The target is the archaeal large ribosomal subunit protein eL20.

Target sequence: MKAFLVTGSFADPRKEQPFSIEMAAEDEASVREKTLSTIGSRHKMKRWQIKIDKVEEIPADKVESHLVKYQIGA

Starting antibody Fv: VH: EVKLVESGGGLVQPGGSLRLACATSGFTYDNYLTSWVRQPPGKALEWLGFIFNNKYGTTTEYSASVKGRFTISRDNSQSSLYLQMNTLRAEDSATYYCARFDIPDLKAKYYWGQGTLVTVSA VL: DIVMTQSPSSLAVSAGEKVTMNCKSSQSLYHILYNLNSLAWYQQKPGQSPKLLIYWASTRASGVPDRFTGSGSGTDFALTISSVQAEDLAVYYCKQIYKKFTFGGGTKLEIK

Backbone model:
């Protein structure tokens, strides 16, 4: 498990909802998939409505989210 | 059976120090976030800090009210959690609990000890 | 640290009545990824350790009766008890788990 910062947005009928979130995943491909599936289900969005602008790996000691910090070491 | 038992409370003078212990049993201590929480008599609960270990080491966080004065540590060989309290003040008088607070989206349960009383007075 | 303010500090009601108590945070508890709010409610009966009632602002913990309902989002949250029973005598605390943890000051519920 590694930590990633995922930056992007998803469409709203009237405005874009930007996000910059920390996530735990095994690699970049899996964190992209996890972001799409989680936002898609939680916000009822189709995958093509979700834009991922950037995926960056974060060193464990720079992770701010205590949930993510716990998850990468589990 | 999950069990947490606090000890080490007592009477101490202002400016003094005290070390509390929390003995844990009934779970694999290493993988759980554990916290210290206090409650002055007749007053609200106050979270003091938490600690957890993972493969990247130990993570601790503290409330602003005790940061710099209190230190949380653990000893995995004894399945024990500790709270080192320095520069004690009258407002630190409370019952001190250790607790296992699981992160909600992991669907874990919570557990509290019975508490140990700390009284800070001259 | 995030400040949690609860109101009222106490209230007394008759059994069977509906009760609403409020909790306000100094900053938003909303997680955009999960579309959820990082707020929990605890019940502390006299002489007992606290018991988790609600997490994610509105999800009841296992074994909690359905008369307990959590609601709200962002900075404003409420706990409602639809038909108060004698065993609901307790102090109720909200707790944020968004960044570190912080308890509110509590709301004491008494049954007439």
């Amino acid at each position: 498990m590694k930590a990633f910062l995922v930056t992007g947005s998803f469409a709203d009928p009237r405005k874009e909802q930007p996000f910059s979130i920390e996530m735990a995943a095994e690699d970049e491909a899996s964190v992209r998939e996890k972001t799409l599936s989680t936002i898609g289900s939680r916000h009822k969005m189709k995958r093509w409505q979700i834009k991922i602008d950037k995926v960056e790996e974060i060193p464990a000691d720079k992770v701010e989210s205590h949930l993510v910090k716990y998850q990468i070491g589990a | 059976e999950v069990k947490l038992v606090e000890s080490g409370g007592g009477l101490v003078q202002p400016g003094g120090s005290l070390r509390l212990a929390c003995a844990t049993s009934g779970f694999t201590y290493d993988n759980y976030l554990t916290s210290w929480v206090r409650q002055p008599p007749g007053k609200a609960l106050e979270w003091l800090g938490f600690i957890f270990n993972n493969k990247y080491g130990t993570t601790t966080e503290y409330s602003a009210s005790v940061k710099g004065r209190f230190t949380i540590s653990r000893d995995n060989s004894q399945s024990s959690l500790y709270l080192q309290m320095n520069t004690l003040r009258a407002e630190d008088s409370a019952t001190y609990y250790c607790a296992r607070f699981d992160i909600p989206d992991l669907k874990a349960k919570y557990y509290w000890g019975q508490g140990t009383l700390v009284t800070v007075s001259a | 640290d995030i400040v949690m303010t609860q109101s009222p500090s106490s209230l007394a009601v008759s059994a069977g009545e509906k009760v609403t108590m409020n909790c306000k945070s100094s900053q938003s508890l909303y997680h955009i990824l999960y579309n959820l709010n990082s707020l929990a409610w605890y019940q502390q009966k006299p002489g007992q350790s606290p018991k988790l009632l609600i997490y994610w602002a509105s999800t009841r913990a296992s074994g909690v009766p359905d008369r307990f309902t959590g609601s709200g989002s962002g900075t404003d949250f409420a706990l409602t008890i639809s038909s108060v029973q004698a065993e609901d005598l307790a102090v109720y605390y909200c707790k944020q788990i968004y960044k570190k943890f912080t308890f509110g000051g509590g709301t004491k519920l008494e049954i007439k």

All structures and binding effects here are model predictions, which experiments might not bear out.

Round 1 makes heavy N53K/N54S in CDR-H2, numbering each chain sequentially. Heavy Asn53 has no stable contact, while Asn54 hydrogen-bonds to the target's Lys69 backbone and touches Gly73. Swapped into the starting design, the pair boosts predicted binding, and this variant becomes the parent. Heavy Lys53 stays free and Ser54 only grazes target Gly73, but the pose shifts, bringing heavy Phe101 against target His66. The substituted residues' own contacts do not explain the gain.

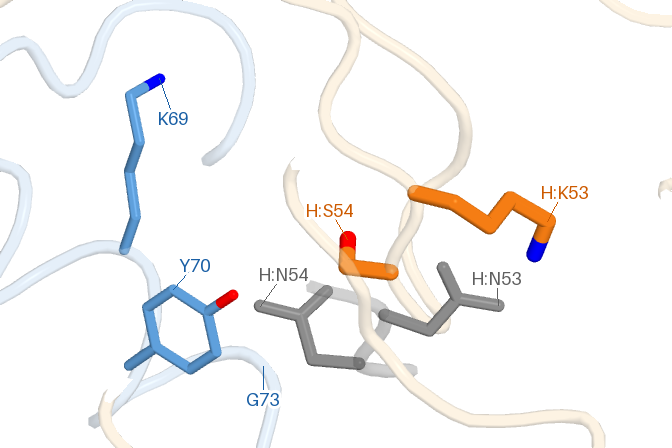
Heavy N53K/N54S with target Lys69, Tyr70 and Gly73; old side chains are gray, new ones orange and target residues blue. Here and below, any dashes link polar atoms that lie close in one sampled model; the discussion ignores those that don't recur across predictions.

Round 2 combines heavy D102N with light L33R/I97L/Y98F. Heavy Asp102 hydrogen-bonds to target Tyr70, light Ile97 and Tyr98 meet target His66, and light Leu33 nestles among target Ile21, Met23, Thr35, Thr38 and Ile39. Binding is expected to decrease sharply relative to the parent, and no reliable pose emerges. Arginine plausibly suits that largely nonpolar patch poorly, though its effect is not isolated.

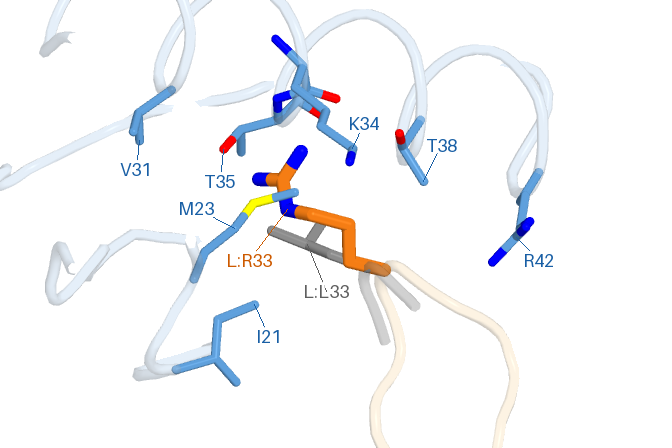
Light L33R, overlaid on the parent's pose, with target Ile21, Met23, Thr35 and Thr38.

Round 3 tries heavy F52Y/K53N. Phe52 rests against target Lys69 and Tyr70, while heavy Lys53 has no steady partner. Following these substitutions, the antibody is predicted to bind far more weakly. Its placement is uncertain, so contacts cannot assign the blame.

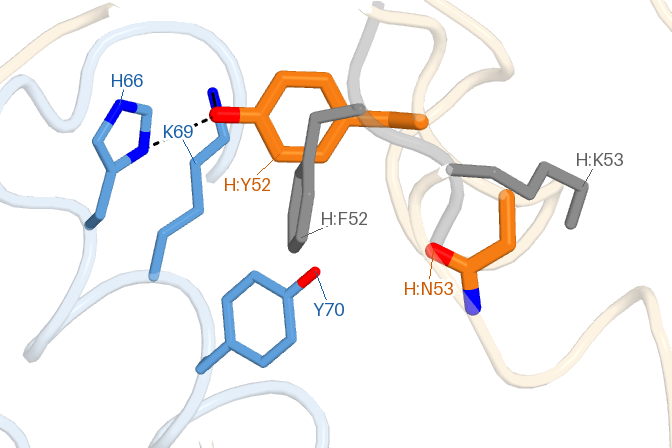
Heavy F52Y/K53N with target His66, Lys69 and Tyr70.

Round 4 pairs heavy D102S with light L36P. Asp102 bonds to target Tyr70, and light Leu36 grazes target Leu67. The variant is predicted to show much weaker binding than the parent. No dependable complex is modelled; serine may lose the bond, or proline may distort CDR-L1.

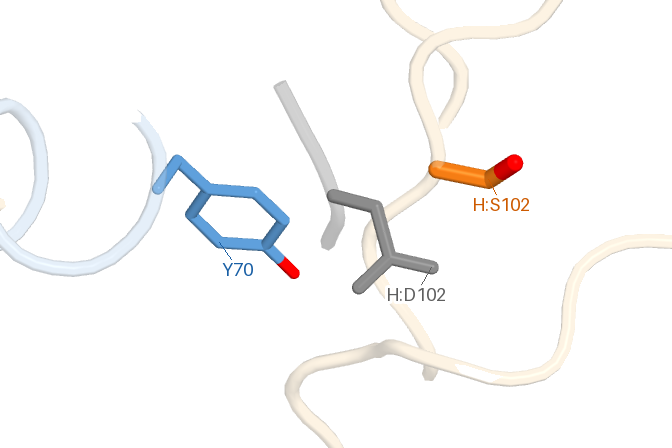
Heavy D102S, overlaid on the parent's pose, with target Tyr70.

Round 5 makes light L33H/Y98Q. Leu33 occupies the target's Ile21 patch, and Tyr98 shares a backbone hydrogen bond with target His66. Placed in the parent, the pair severely impairs predicted binding and leaves the pose unresolved. Both polar replacements of light Leu33 accompany losses, suggesting a hydrophobic preference, although both variants also change light Tyr98.

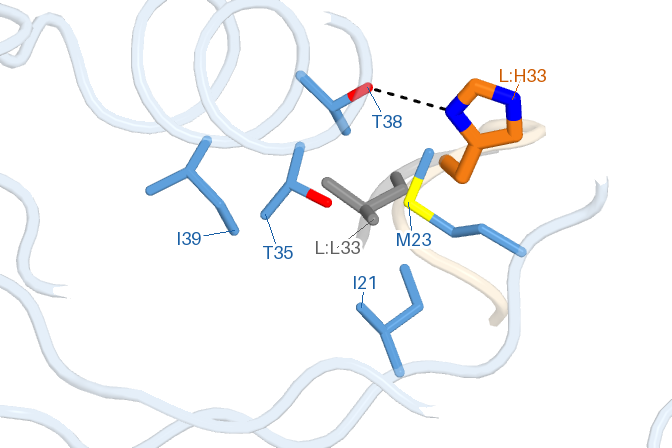
Light L33H with target Ile21, Met23, Thr35, Thr38 and Ile39.

Round 6 tests light F101D in CDR-L3, where phenylalanine leans on target His66. Binding is expected to increase, and this variant becomes the parent. Aspartate hydrogen-bonds to target His66 and Tyr70, while heavy Trp47 and Phe50 settle against that histidine. A small acceptor probably suits these polar rings better than a bulky phenyl group, which cannot form such bonds.

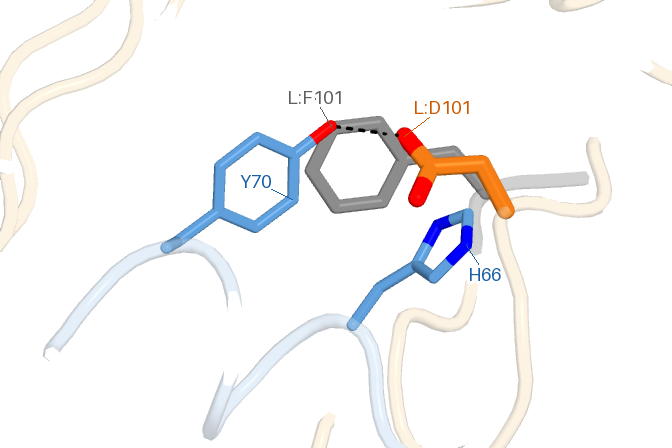
Light F101D, with the old binder overlaid on the new pose, beside target His66 and Tyr70.

Round 7 combines heavy K53N/Y56K with light I32F/K100G. Heavy Lys53 now touches target Gly73 and Ala74, and heavy Tyr56 meets target Ala60 and Ile72. Light Ile32 contacts target Phe10, Ile21 and Ile39, and light Lys100 lies against target His66. Following these substitutions, the antibody is predicted to bind more strongly, and all are carried forward.

Heavy Asn53 and Lys56 hydrogen-bond to the target's C-terminal backbone. Light Phe32 covers target Phe19, Ile21 and Ile39, although neighboring light Leu33 loses some contacts, and light Gly100 bonds backbone to backbone with target Glu64. A larger hydrophobic surface and a closer backbone approach may both help, but no single substitution can be credited.

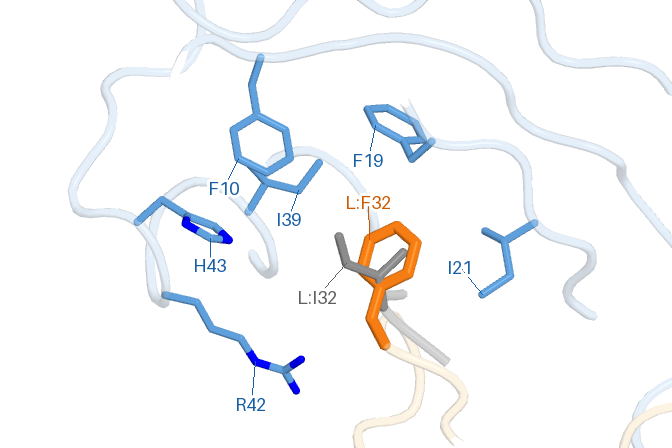
Light I32F with target Phe10, Phe19, Ile21, Ile39 and Arg42.

Round 8 tests heavy F52Y alone. Phe52 now sits among target Ala60, Lys69, Ile72 and Gly73. The variant is expected to bind far more weakly than the parent. Tyrosine gains a hydrogen bond to the target's Ala60 backbone, but it and heavy Asn53 and Lys56 lose contacts with target Gly73. Accommodating the hydroxyl apparently costs more than the new bond returns.

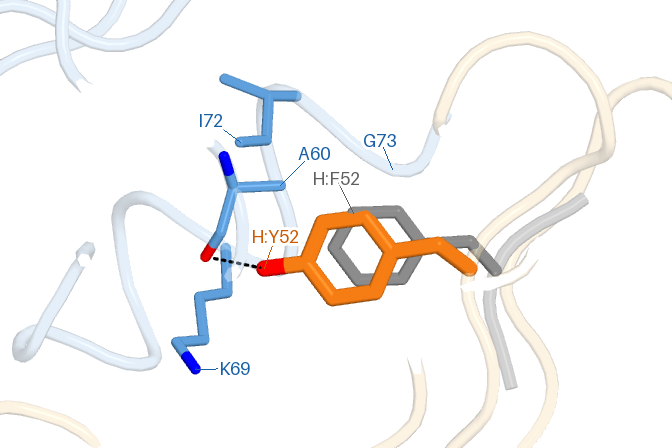
Heavy F52Y with target Ala60, Lys69, Ile72 and Gly73.

Round 9 makes heavy F52T/K56I. Phe52 fills that same site, and Lys56 bonds to the backbone of target Ile72 and Ala74. Swapped into the parent, the pair impairs predicted binding. Threonine makes no lasting contact, while isoleucine takes over the ring's former partners. This hydrophobic replacement may soften the loss, but it does not supply lysine's hydrogen bonds.

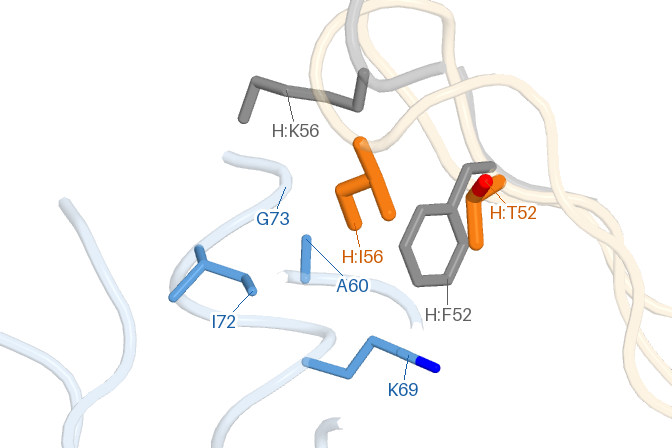
Heavy F52T/K56I, with the old binder overlaid on the new pose, beside target Ala60, Lys69, Ile72 and Gly73.

Round 10 tries light H31Y in CDR-L1. His31 touches target Ile21 and bonds to the Glu22 backbone. Binding is expected to fall steeply relative to the parent. Tyrosine keeps the bond but trades target Ile21 for Leu67, and light Tyr30 loses its bond to target Arg42. The larger ring probably unsettles the loop.

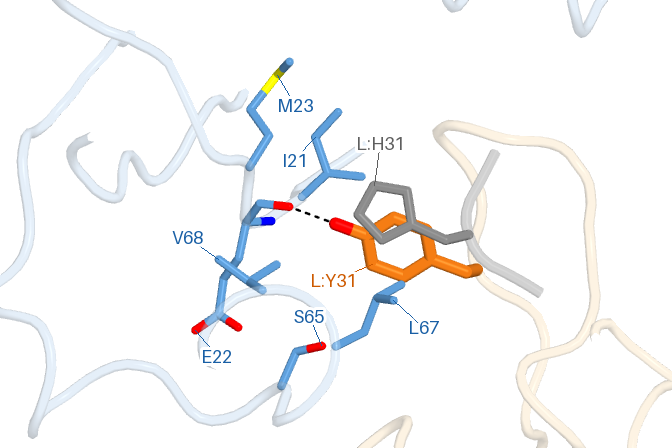
Light H31Y with target Ile21, Glu22 and Leu67.

Round 11 makes light G100N, replacing the glycine whose backbone bonds to target Glu64. Following this substitution, modelled binding is much weaker. Asparagine loses that bond and merely brushes target His66. This turn may need glycine's flexibility or small size, consistent with the gain when lysine was replaced in round 7.

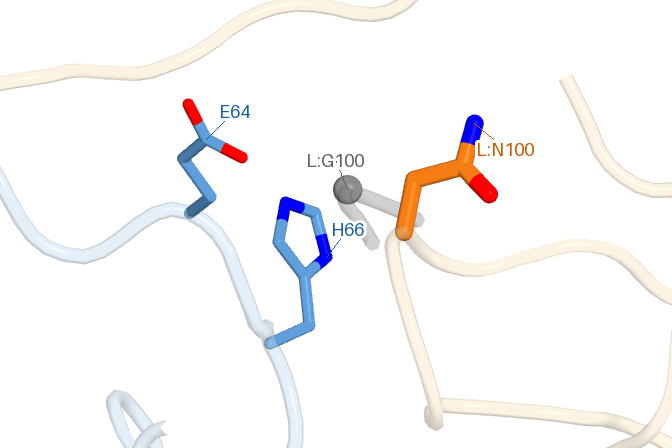
Light G100N with target Glu64 and His66.

Round 12 joins heavy N31L to light H31I/Y98I/G100Q. Heavy Asn31 grazes target Ala74, while light His31, Tyr98 and Gly100 hydrogen-bond to target Glu22, Ser65 and Glu64, respectively. The variant is expected to show far weaker binding, and it has no convincing pose. Losing light His31 and Gly100 is a plausible cause, given the single substitutions there.

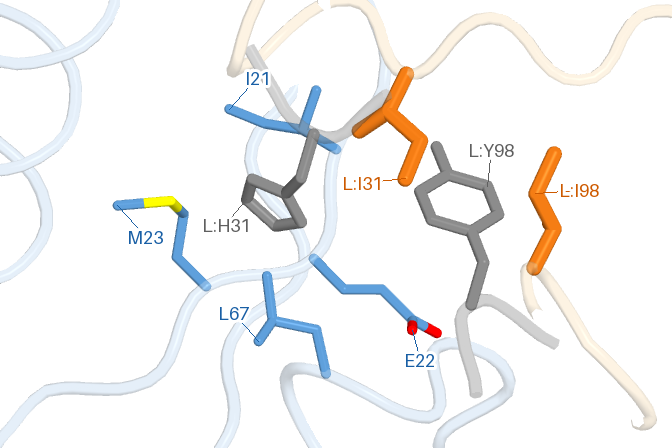
Light H31I/Y98I with target Ile21, Glu22, Met23 and Leu67.

Round 13 combines heavy S35P/F52I with light H31Q/Y34R. Heavy Ser35 skims target Tyr70, and heavy Phe52 lies against the target's C-terminal helix. Light His31 holds target Ile21 and Glu22, while light Tyr34 touches target Met23 and Leu67 and bonds to Ala24 and Gln71. Introduced into the parent, the set greatly impairs predicted binding. Without a trustworthy pose, lost aromatic contacts cannot be separated from proline strain.

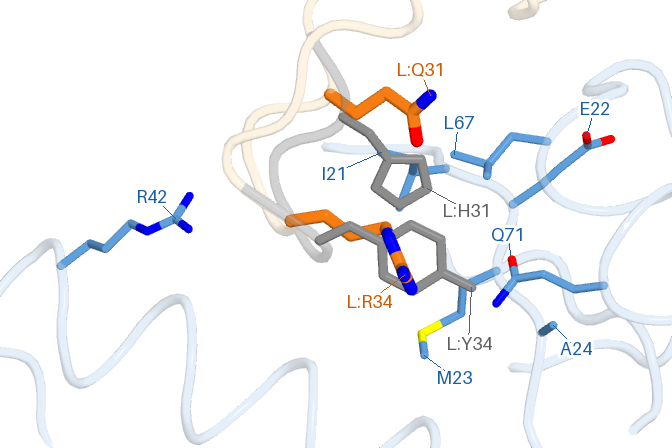
Light H31Q/Y34R, overlaid on the parent's pose, with target Ile21, Glu22, Met23, Ala24, Leu67 and Gln71.

Round 14 tests light D101Y, where aspartate bonds to target His66 and Tyr70. Binding is expected to drop far below the parent's, and the pose becomes uncertain. Like the original phenylalanine, tyrosine probably fits poorly where a compact acceptor serves.

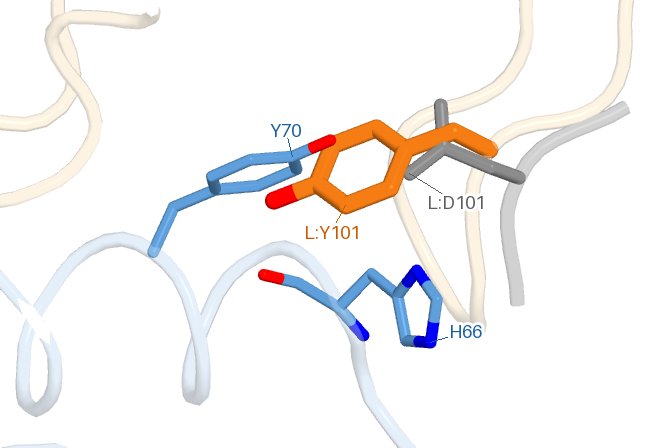
Light D101Y, overlaid on the parent's pose, with target His66 and Tyr70.

Round 15 makes heavy F101V in CDR-H3, where phenylalanine presses against target Tyr70. Following this substitution, the antibody is predicted to bind much more weakly. Valine still reaches Tyr70, but heavy Glu61 loses target His66 and heavy Phe52 loses target Lys69. The ring's bulk may support the surrounding interface.

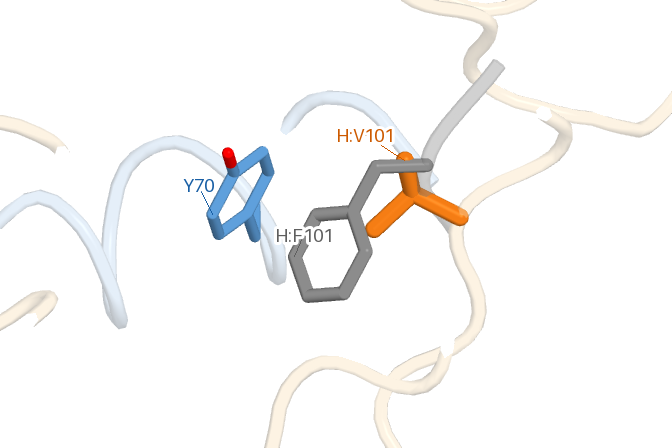
Heavy F101V with target Tyr70.

Round 16 pairs heavy F50T with light L36T. Phe50 spans target His66, Lys69 and Tyr70, whereas light Leu36 hardly reaches target Leu67. The variant is predicted to bind far more weakly than the parent, and it finds no clear pose. Removing the broad ring is the likelier cause, though neither substitution is tested alone.

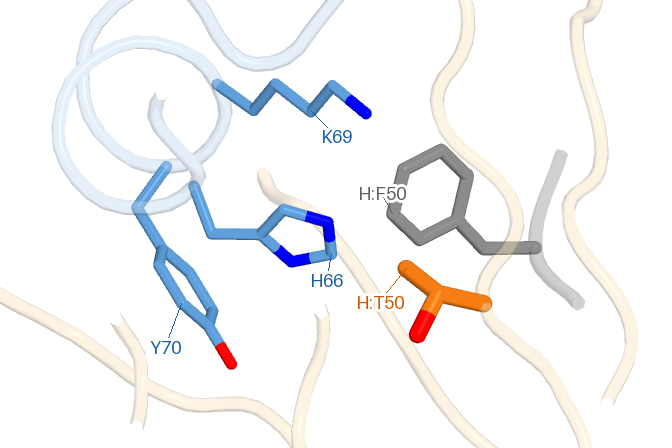
Heavy F50T with target His66, Lys69 and Tyr70.

The best design is the round 7 variant, predicted to bind far better than the start. It carries heavy N54S/Y56K and light I32F/K100G/F101D, with heavy position 53 back at asparagine.

Final design: VH: EVKLVESGGGLVQPGGSLRLACATSGFTYDNYLTSWVRQPPGKALEWLGFIFNSKKGTTTEYSASVKGRFTISRDNSQSSLYLQMNTLRAEDSATYYCARFDIPDLKAKYYWGQGTLVTVSA VL: DIVMTQSPSSLAVSAGEKVTMNCKSSQSLYHFLYNLNSLAWYQQKPGQSPKLLIYWASTRASGVPDRFTGSGSGTDFALTISSVQAEDLAVYYCKQIYKGDTFGGGTKLEIK

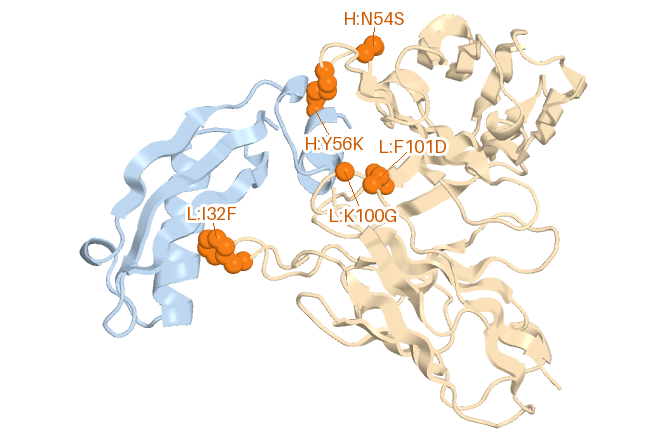
The final complex, with the target pale blue, the binder pale orange and side chains that differ from the start as orange spheres.

The predictions favor a binder that grips both the target's hydrophobic patch around Ile21 and its C-terminal helix. The patch prefers nonpolar side chains, as in light Phe32 and Leu33, flanked by light His31 and Tyr34 bonding to the target's strand backbone. On the helix, target His66 and Tyr70 favor a small acceptor at light 101, with aromatic rings at heavy 50 and 101. Glycine at light 100 suits the approach to target Glu64, while the target's C-terminal end favors phenylalanine at heavy 52 and, less certainly, a donor such as lysine at heavy 56.

The predictions disfavor aromatics at light 101, tyrosine at heavy 52 or light 31, side chains at light 100, smaller residues in place of the heavy-chain phenylalanines, and probably polar residues at light 33.